Substitutions in a minibinder against a Pseudonocardia biotin/lipoyl-containing protein

The target was a biotin/lipoyl-containing protein from Pseudonocardia, or possibly one domain of it: MAETPIRMPKLSMTMEEGEFADWLVAPGDTVTKGTPLAVVLTDKVEMEIESEVTGTVTRLTAAEGDVVPVGGPLGYVDATDEDGLGDLDDLLS

The starting design was an 85-residue helical minibinder: SEKALFKAGVEILMKNGMPMQPAAYIMEILQEEFSEKEVKRILELYAKELADLVAENWSDDEKEQEKDAAYIVNKIKEKYLKENQ

The two are predicted to dock like this:
């Protein structure tokens, strides 16, 4: 039950918030590292946010038109078997 | 346009292995310092090297990241100016 937040990235040096535009995934979808999840807007660009984890999308909290601070959550992914448990097993071997 | 160049530049840098956030910072500085034609040329010549420099120099500390971007761009600027004089 390790939910990982999807966070608004800082896409310019002066950025304090961005506008959420659209989801590219839905709750229940399986994603991997690098899977495009959402579209966000800044005064400079429209960019796709990519997943940092492998897992299942659980909650989408941002909606089209929402203004979200940098570092603020947009949604959540339930990270799967690529978590630190595999790393611990390697260390114990 | 300026926005289109920004997006294309970030995409090119990411294709070469740079994470999105450093790519955005690098493009911000490049577009402040160079014309559109020059930015395109720098990306053609140095996208891979920019990505390598980010991998070598990008701090985890957000306060240092603006300085990192400026440092990296300045190194490539020096190369670019030497080759285009």
């Amino acid at each position: 039950m390790a939910e990982t937040p999807i966070r608004m990235p800082k896409l310019s040096m002066t950025m304090e918030e961005g506008e959420f535009a659209d989801w590219l995934v839905a709750p229940g979808d399986t994603v991997t590292k690098g899977t495009p999840l959402a579209v966000v807007l800044t005064d400079k660009v429209e960019m796709e946010i990519e997943s940092e984890v492998t897992g299942t999308v659980t909650r989408l909290t941002a909606a089209e038109g929402d203004v979200v601070p940098v570092g603020g959550p947009l949604g959540y992914v339930d990270a799967t078997d690529e978590d630190g448990l595999g790393d611990l097993d390697d260390l114990l071997s | 346009s300026e926005k289109a160049l920004f997006k294309a530049g970030v995409e090119i840098l990411m294709k070469n292995g740079m994470p999105m956030q450093p790519a955005a910072y690098i493009m911000e500085i490049l577009q402040e310092e160079f014309s559109e034609k020059e930015v395109k040329r720098i990306l053609e010549l140095y996208a891979k090297e920019l990505a390598d420099l980010v991998a070598e120099n990008w701090s985890d500390d957000e306060k240092e990241q603006e300085k990192d971007a400026a440092y990296i761009v300045n190194k490539i600027k020096e190369k670019y100016l030497k080759e285009n004089q």

The site comprised two target loops, Pro9 to Met13 and Thr42 to Val45, and a strand bearing Glu46, Met47, Glu48 and Glu50. Binder helix 1 faced the second loop and the strand, while helices 2 and 4 mainly met the first loop. All structures and binding outcomes were computed, not measured. Each mutant was compared with the baseline, the best design up to that point.

The first mutant changed binder methionine 14 to phenylalanine, tyrosine 25 to threonine and glutamate 62 to aspartate. Met14 had grazed target Met47 and Glu50, Tyr25 had covered target Lys10, Ser12 and Met13, and Glu62 had formed a salt bridge with that lysine. The mutant ranked worse and could not be placed reliably on the target. The shorter side chains at 25 and 62 may have fallen short of the first loop.

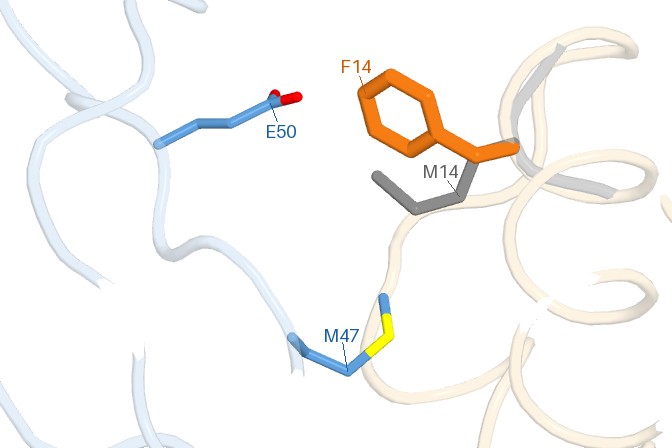
Methionine 14 to phenylalanine is overlaid on the baseline pose, with the old side chain gray, the new one orange and target Met47 and Glu50 blue. Only one of the repeated predictions is pictured each time, with dashes for its possible hydrogen bonds; the discussion ignores those that don't recur across predictions.

Lysine 3 to serine was paired with tyrosine 25 to isoleucine. Binder Lys3, in helix 1, had hydrogen-bonded to the backbone of target Asp43 and rested against target Lys44. The pair was predicted to be harmful. No clear binding mode emerged, perhaps because contacts with both loops were disturbed at once.

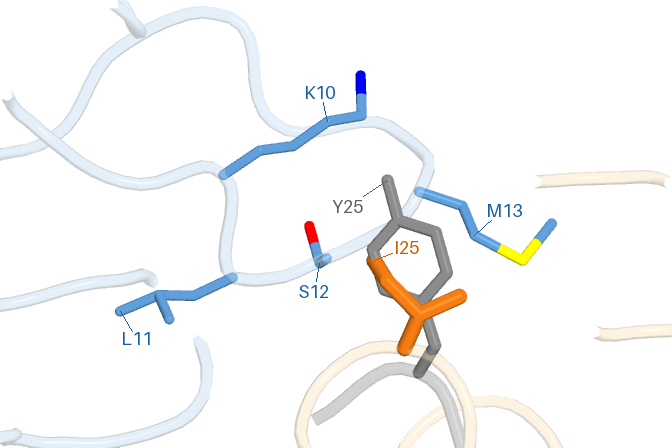
Tyrosine 25 to isoleucine is shown beside target Lys10, Leu11, Ser12 and Met13.

Valine 10 to isoleucine and alanine 24 to leucine enlarged binder residues that had touched target Met47 and Leu11, respectively. This mutant ranked worse, and its placement was uncertain. An alanine in direct contact often leaves little spare room, so leucine may have pushed helix 2 away.

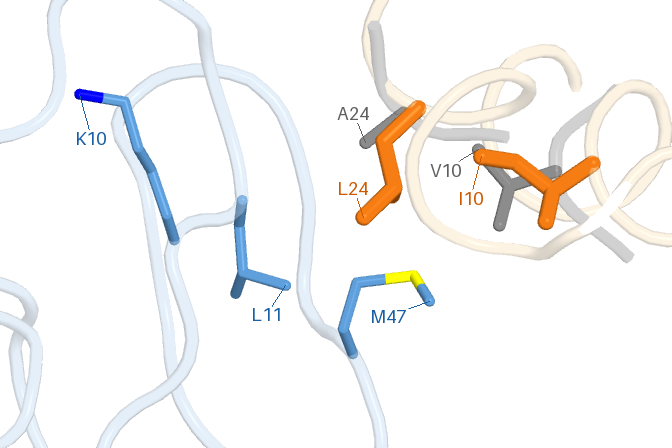
Alanine 24 to leucine and valine 10 to isoleucine appear with target Lys10, Leu11 and Met47.

Tyrosine 25 to serine and glutamate 66 to arginine altered residues in binder helices 2 and 4 that had both lain against target Met13. The result was expected to be a weaker binder. It lacked a dependable pose, and loss of the ring plausibly left that methionine poorly covered.

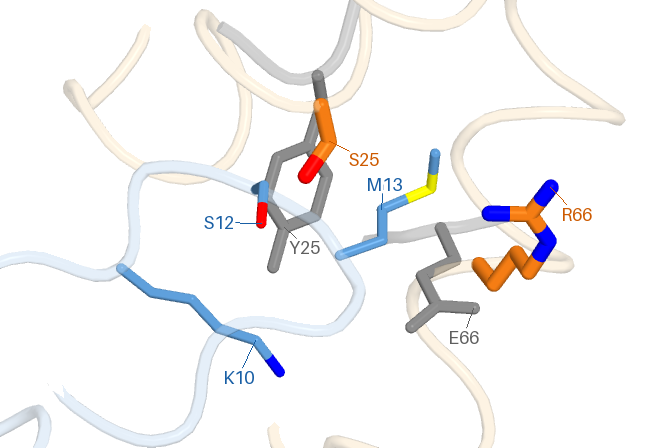
Tyrosine 25 to serine and glutamate 66 to arginine appear with target Lys10, Ser12 and Met13.

In binder helix 1, phenylalanine 6 to tyrosine accompanied valine 10 to phenylalanine. The original residues had contacted target Lys44 and Val45, and target Met47, respectively. The substitutions were predicted to be harmful and gave no convincing complex. Either burial of a hydroxyl or the added bulk at position 10 could have been responsible.

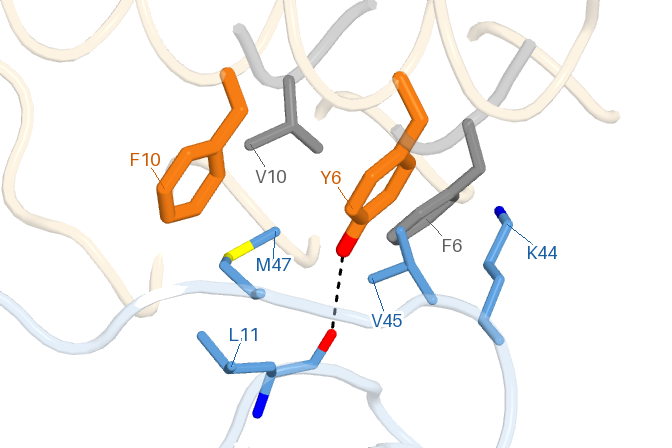
Phenylalanine 6 to tyrosine and valine 10 to phenylalanine are drawn with target Leu11, Lys44, Val45 and Met47.

Alanine 24 to isoleucine and glutamate 66 to aspartate changed binder residues adjoining target Leu11 and Met13, respectively. The mutant ranked worse, with its orientation unresolved. As with leucine, a larger residue at position 24 may have crowded the loop.

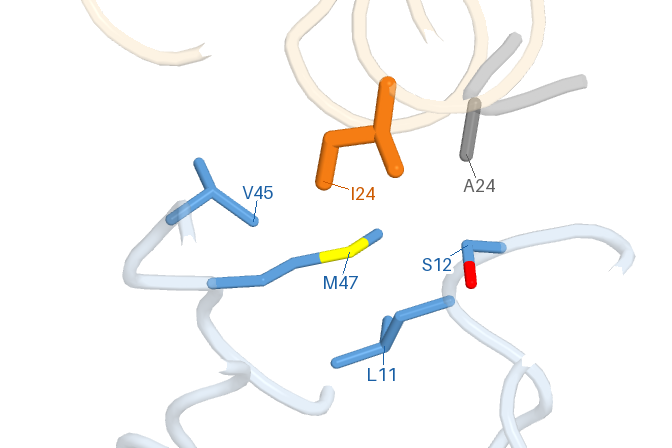
Alanine 24 to isoleucine is shown with target Leu11, Ser12, Val45 and Met47.

Another mutant combined lysine 3 to glutamine, lysine 7 to glutamate and isoleucine 29 to glutamate. The binder lysines had lain along target Asp43 to Val45, and Ile29 against target Met13. Weaker binding was predicted, and no trustworthy arrangement was found. The added negative charge probably suited neither the acidic target nor its nonpolar methionine.

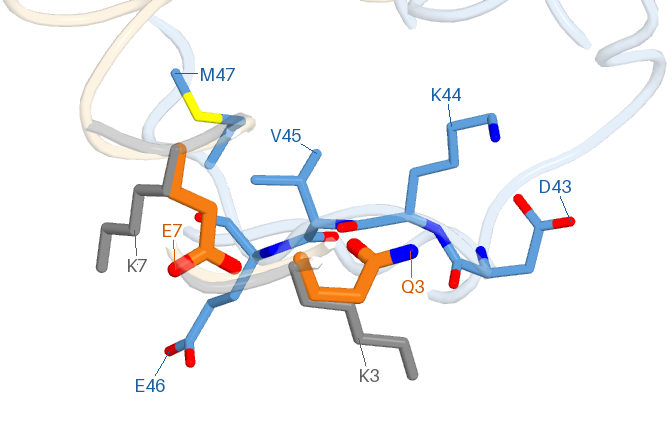
Lysine 3 to glutamine and lysine 7 to glutamate are overlaid on the baseline pose beside target Asp43 to Met47.

Lysine 3 to serine, lysine 7 to arginine and tyrosine 25 to lysine altered the binder's contacts with both target loops. The combination ranked worse and left the interface undefined. Lysine at 25 may have been a poor replacement for a ring, particularly beside the positive target Lys10.

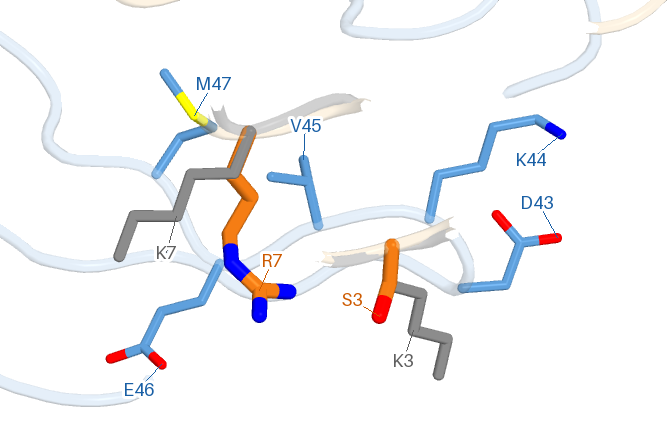
Lysine 7 to arginine and lysine 3 to serine are overlaid on the baseline pose beside target Asp43 to Met47.

Phenylalanine 6 to tyrosine, facing target Lys44 and Val45, was next combined with glutamate 28 to aspartate. Binder Glu28 had touched target Ser12 and Met13 and hydrogen-bonded to the latter's backbone. The pair was predicted to be harmful. Without a reliable pose the cause was unclear, although aspartate may have been too short for that bond.

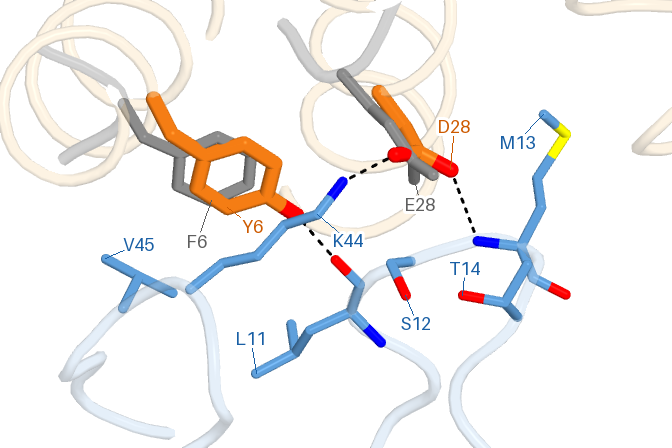
Glutamate 28 to aspartate and phenylalanine 6 to tyrosine appear with target Ser12, Met13, Lys44 and Val45.

Methionine 14 to arginine replaced the binder's marginal contact with target Met47 and Glu50, while glutamate 66 to aspartate shortened a neighbor of target Met13. The mutant ranked worse and did not dock convincingly. Any attraction between arginine and target Glu50 may have been outweighed by lost packing at position 66.

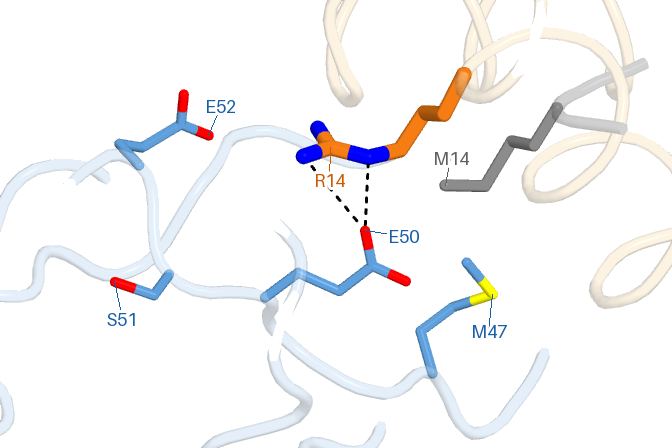
Methionine 14 to arginine is shown with target Met47, Glu50, Ser51 and Glu52.

Valine 10 to isoleucine, opposite target Met47, was then paired with tyrosine 25 to phenylalanine, opposite target Lys10, Ser12 and Met13. This mutant ranked better and became the baseline. Binder Phe25 kept the same partners, whereas Ile10 only brushed the methionine. The contacts did not explain the gain, but removing the hydroxyl may have made the ring easier to bury. The result also pointed to Leu24 as the likelier problem in the earlier Ile10 mutant.

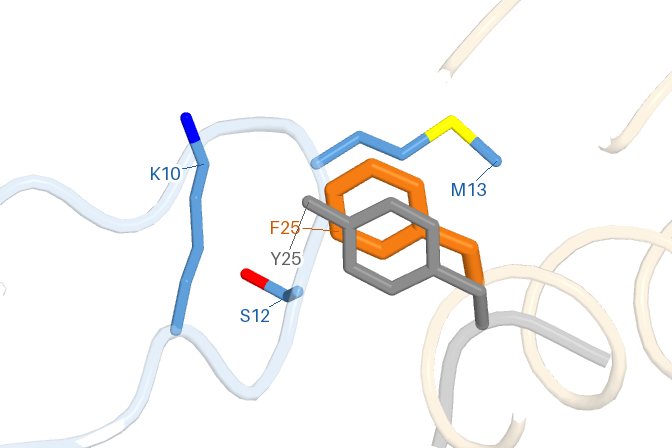
Tyrosine 25 to phenylalanine is shown against target Lys10, Ser12 and Met13.

On this baseline, lysine 3 to arginine changed the residue beside target Asp43 and Lys44, and phenylalanine 25 to glutamine removed the ring from the first loop. The mutant was expected to be a much weaker binder. It had no well-defined pose, like every other mutant without an aromatic residue at 25, suggesting that the loop needed a broad, flat partner.

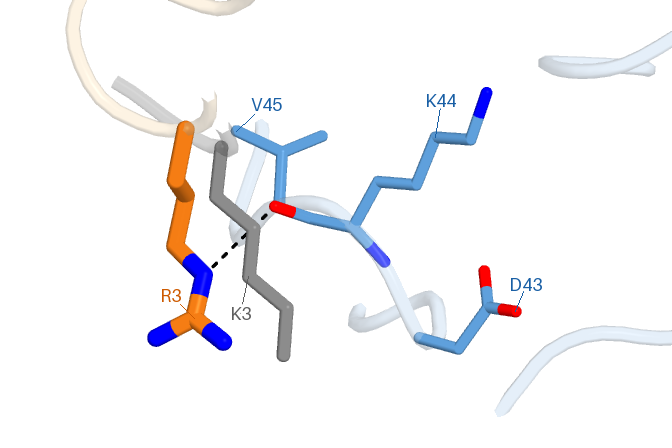
Lysine 3 to arginine is drawn with target Asp43, Lys44 and Val45.

Phenylalanine 6 to tyrosine, at the second loop, was tried with glutamate 28 to lysine. In this baseline, binder Glu28 formed a salt bridge with target Lys44 besides contacting target Ser12 and Met13. The mutant ranked far worse and could not be positioned with confidence. Charge reversal probably turned attraction into repulsion, although Tyr6 could also have contributed.

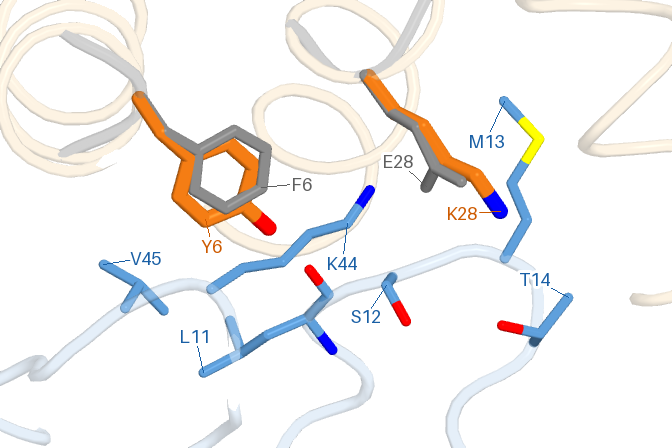
Glutamate 28 to lysine and phenylalanine 6 to tyrosine are overlaid on the baseline pose near target Ser12, Met13, Lys44 and Val45.

Phenylalanine 6 to methionine, lysine 7 to tyrosine and methionine 14 to lysine were made together in binder helix 1. Phe6 had touched target Lys44 and Val45, Lys7 had touched target Val45 and Met47, and Met14 had no consistent partner. The set was predicted to be helpful and was carried forward. Binder Met6 retained the phenylalanine's contacts, Tyr7 lay against target Met47, and Lys14 formed a salt bridge with target Glu50. Elsewhere, binder Glu28 gained a hydrogen bond to target Ser12, and binder Glu11 came close to the like-charged target Glu50. The salt bridge was a plausible source of the gain, but no substitution was tested alone.

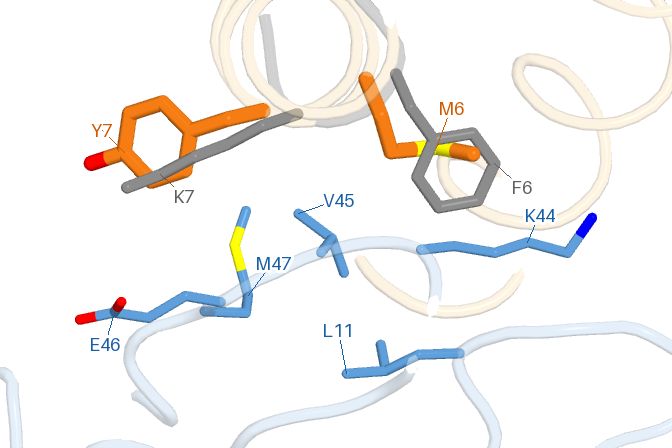
Lysine 7 to tyrosine and phenylalanine 6 to methionine appear with target Leu11 and Lys44 to Met47.

Lysine 3 to alanine, lysine 14 to glutamate and glutamate 66 to arginine followed. These binder residues had met the target at Asp43 and Lys44, at Glu50, and at Met13, respectively. The combination was predicted to be very harmful and yielded no credible complex. Glutamate at 14 would probably have repelled target Glu50, and the other substitutions may have cost packing.

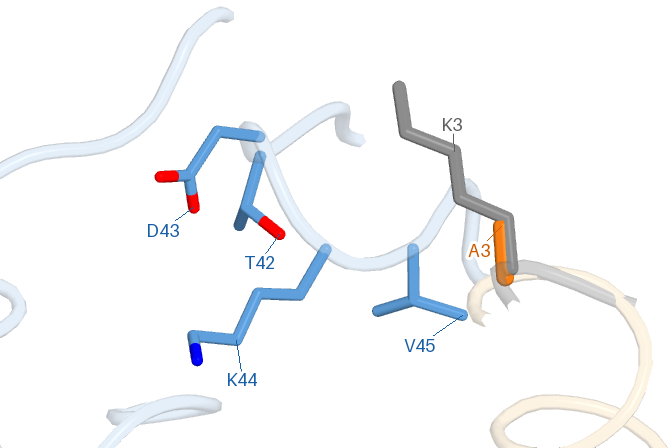
Lysine 3 to alanine is overlaid on the baseline pose beside target Thr42 to Val45.

Glutamate 11 to leucine was combined with methionine 20 to leucine. Binder Glu11 had sat near target Glu50, and binder Met20, in helix 2, against target Leu11 and Met47. The mutant ranked far better and became the baseline. Binder Leu20 kept those contacts and added target Pro9, while binder Leu11 only grazed target Met47. Binder Tyr7 now packed against and hydrogen-bonded to target Glu48. Relief of charge repulsion and a closer nonpolar fit may both have helped the binder settle onto the strand.

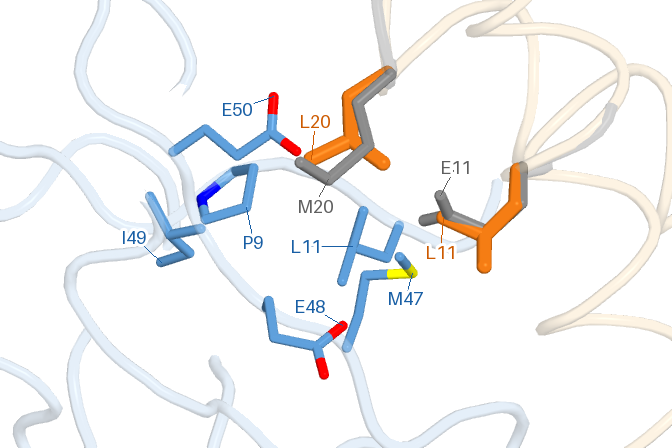
Methionine 20 to leucine and glutamate 11 to leucine are drawn with target Pro9, Leu11, Met47, Glu48 and Glu50.

Tyrosine 7 to lysine and phenylalanine 25 to tyrosine restored two starting residues. Binder Tyr7 had spanned target Val45, Met47 and Glu48, and Phe25 had covered target Lys10, Ser12 and Met13. This mutant was expected to be a much weaker binder and was not kept. Binder Lys7 reached only target Met47, while Tyr25 retained the ring's partners. Lost packing and hydrogen bonding at position 7 offered the most visible explanation, though the hydroxyl at 25 may have added to the cost.

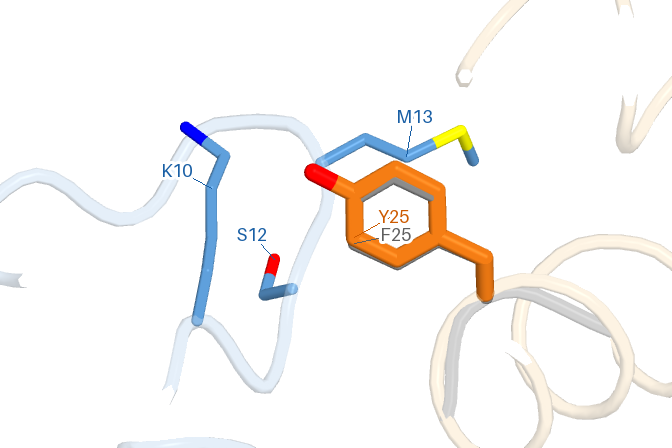
Phenylalanine 25 to tyrosine is shown against target Lys10, Ser12 and Met13.

The best design carried Met6, Tyr7, Ile10, Leu11, Lys14, Leu20 and Phe25, ranked far better than the start and had a confidently predicted interface. Its sequence was: SEKALMYAGILILKKNGMPLQPAAFIMEILQEEFSEKEVKRILELYAKELADLVAENWSDDEKEQEKDAAYIVNKIKEKYLKENQ

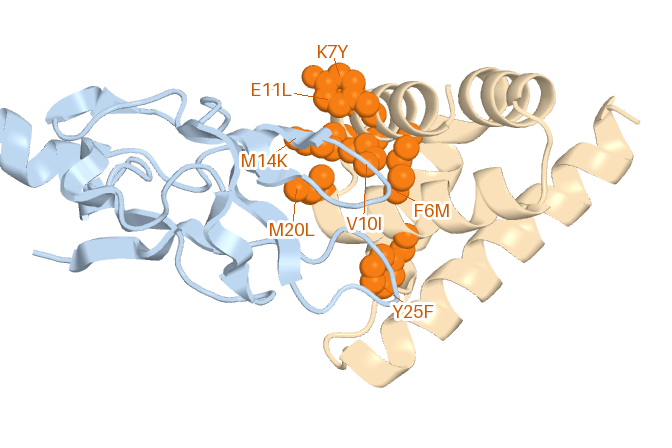
The final complex shows the target in pale blue and the binder in pale orange, with side chains that differ from the start as orange spheres.

Overall, the predictions favored nonpolar cover for target Leu11, Met13, Val45 and Met47, bordered by matched polar groups, although every preference was inferred from combined substitutions. In binder helix 2, this meant phenylalanine at 25, leucine at 20, a small residue at 24, a nonpolar one at 29, and glutamate at 28 to hydrogen-bond with the first loop. In helix 1, they favored methionine at 6, an aliphatic residue at 10, tyrosine at 7 reaching target Glu48, and lysine at 14 with an uncharged residue at 11 near target Glu50. Binder Lys3, Glu62 and Glu66 were retained beside target Asp43, Lys10 and Met13, respectively. The predictions argued against losing the ring at 25, adding bulk at 24, placing tyrosine at 6, shortening or reversing the charge of the contacting glutamates, and presenting acidic side chains to the target's acidic strand.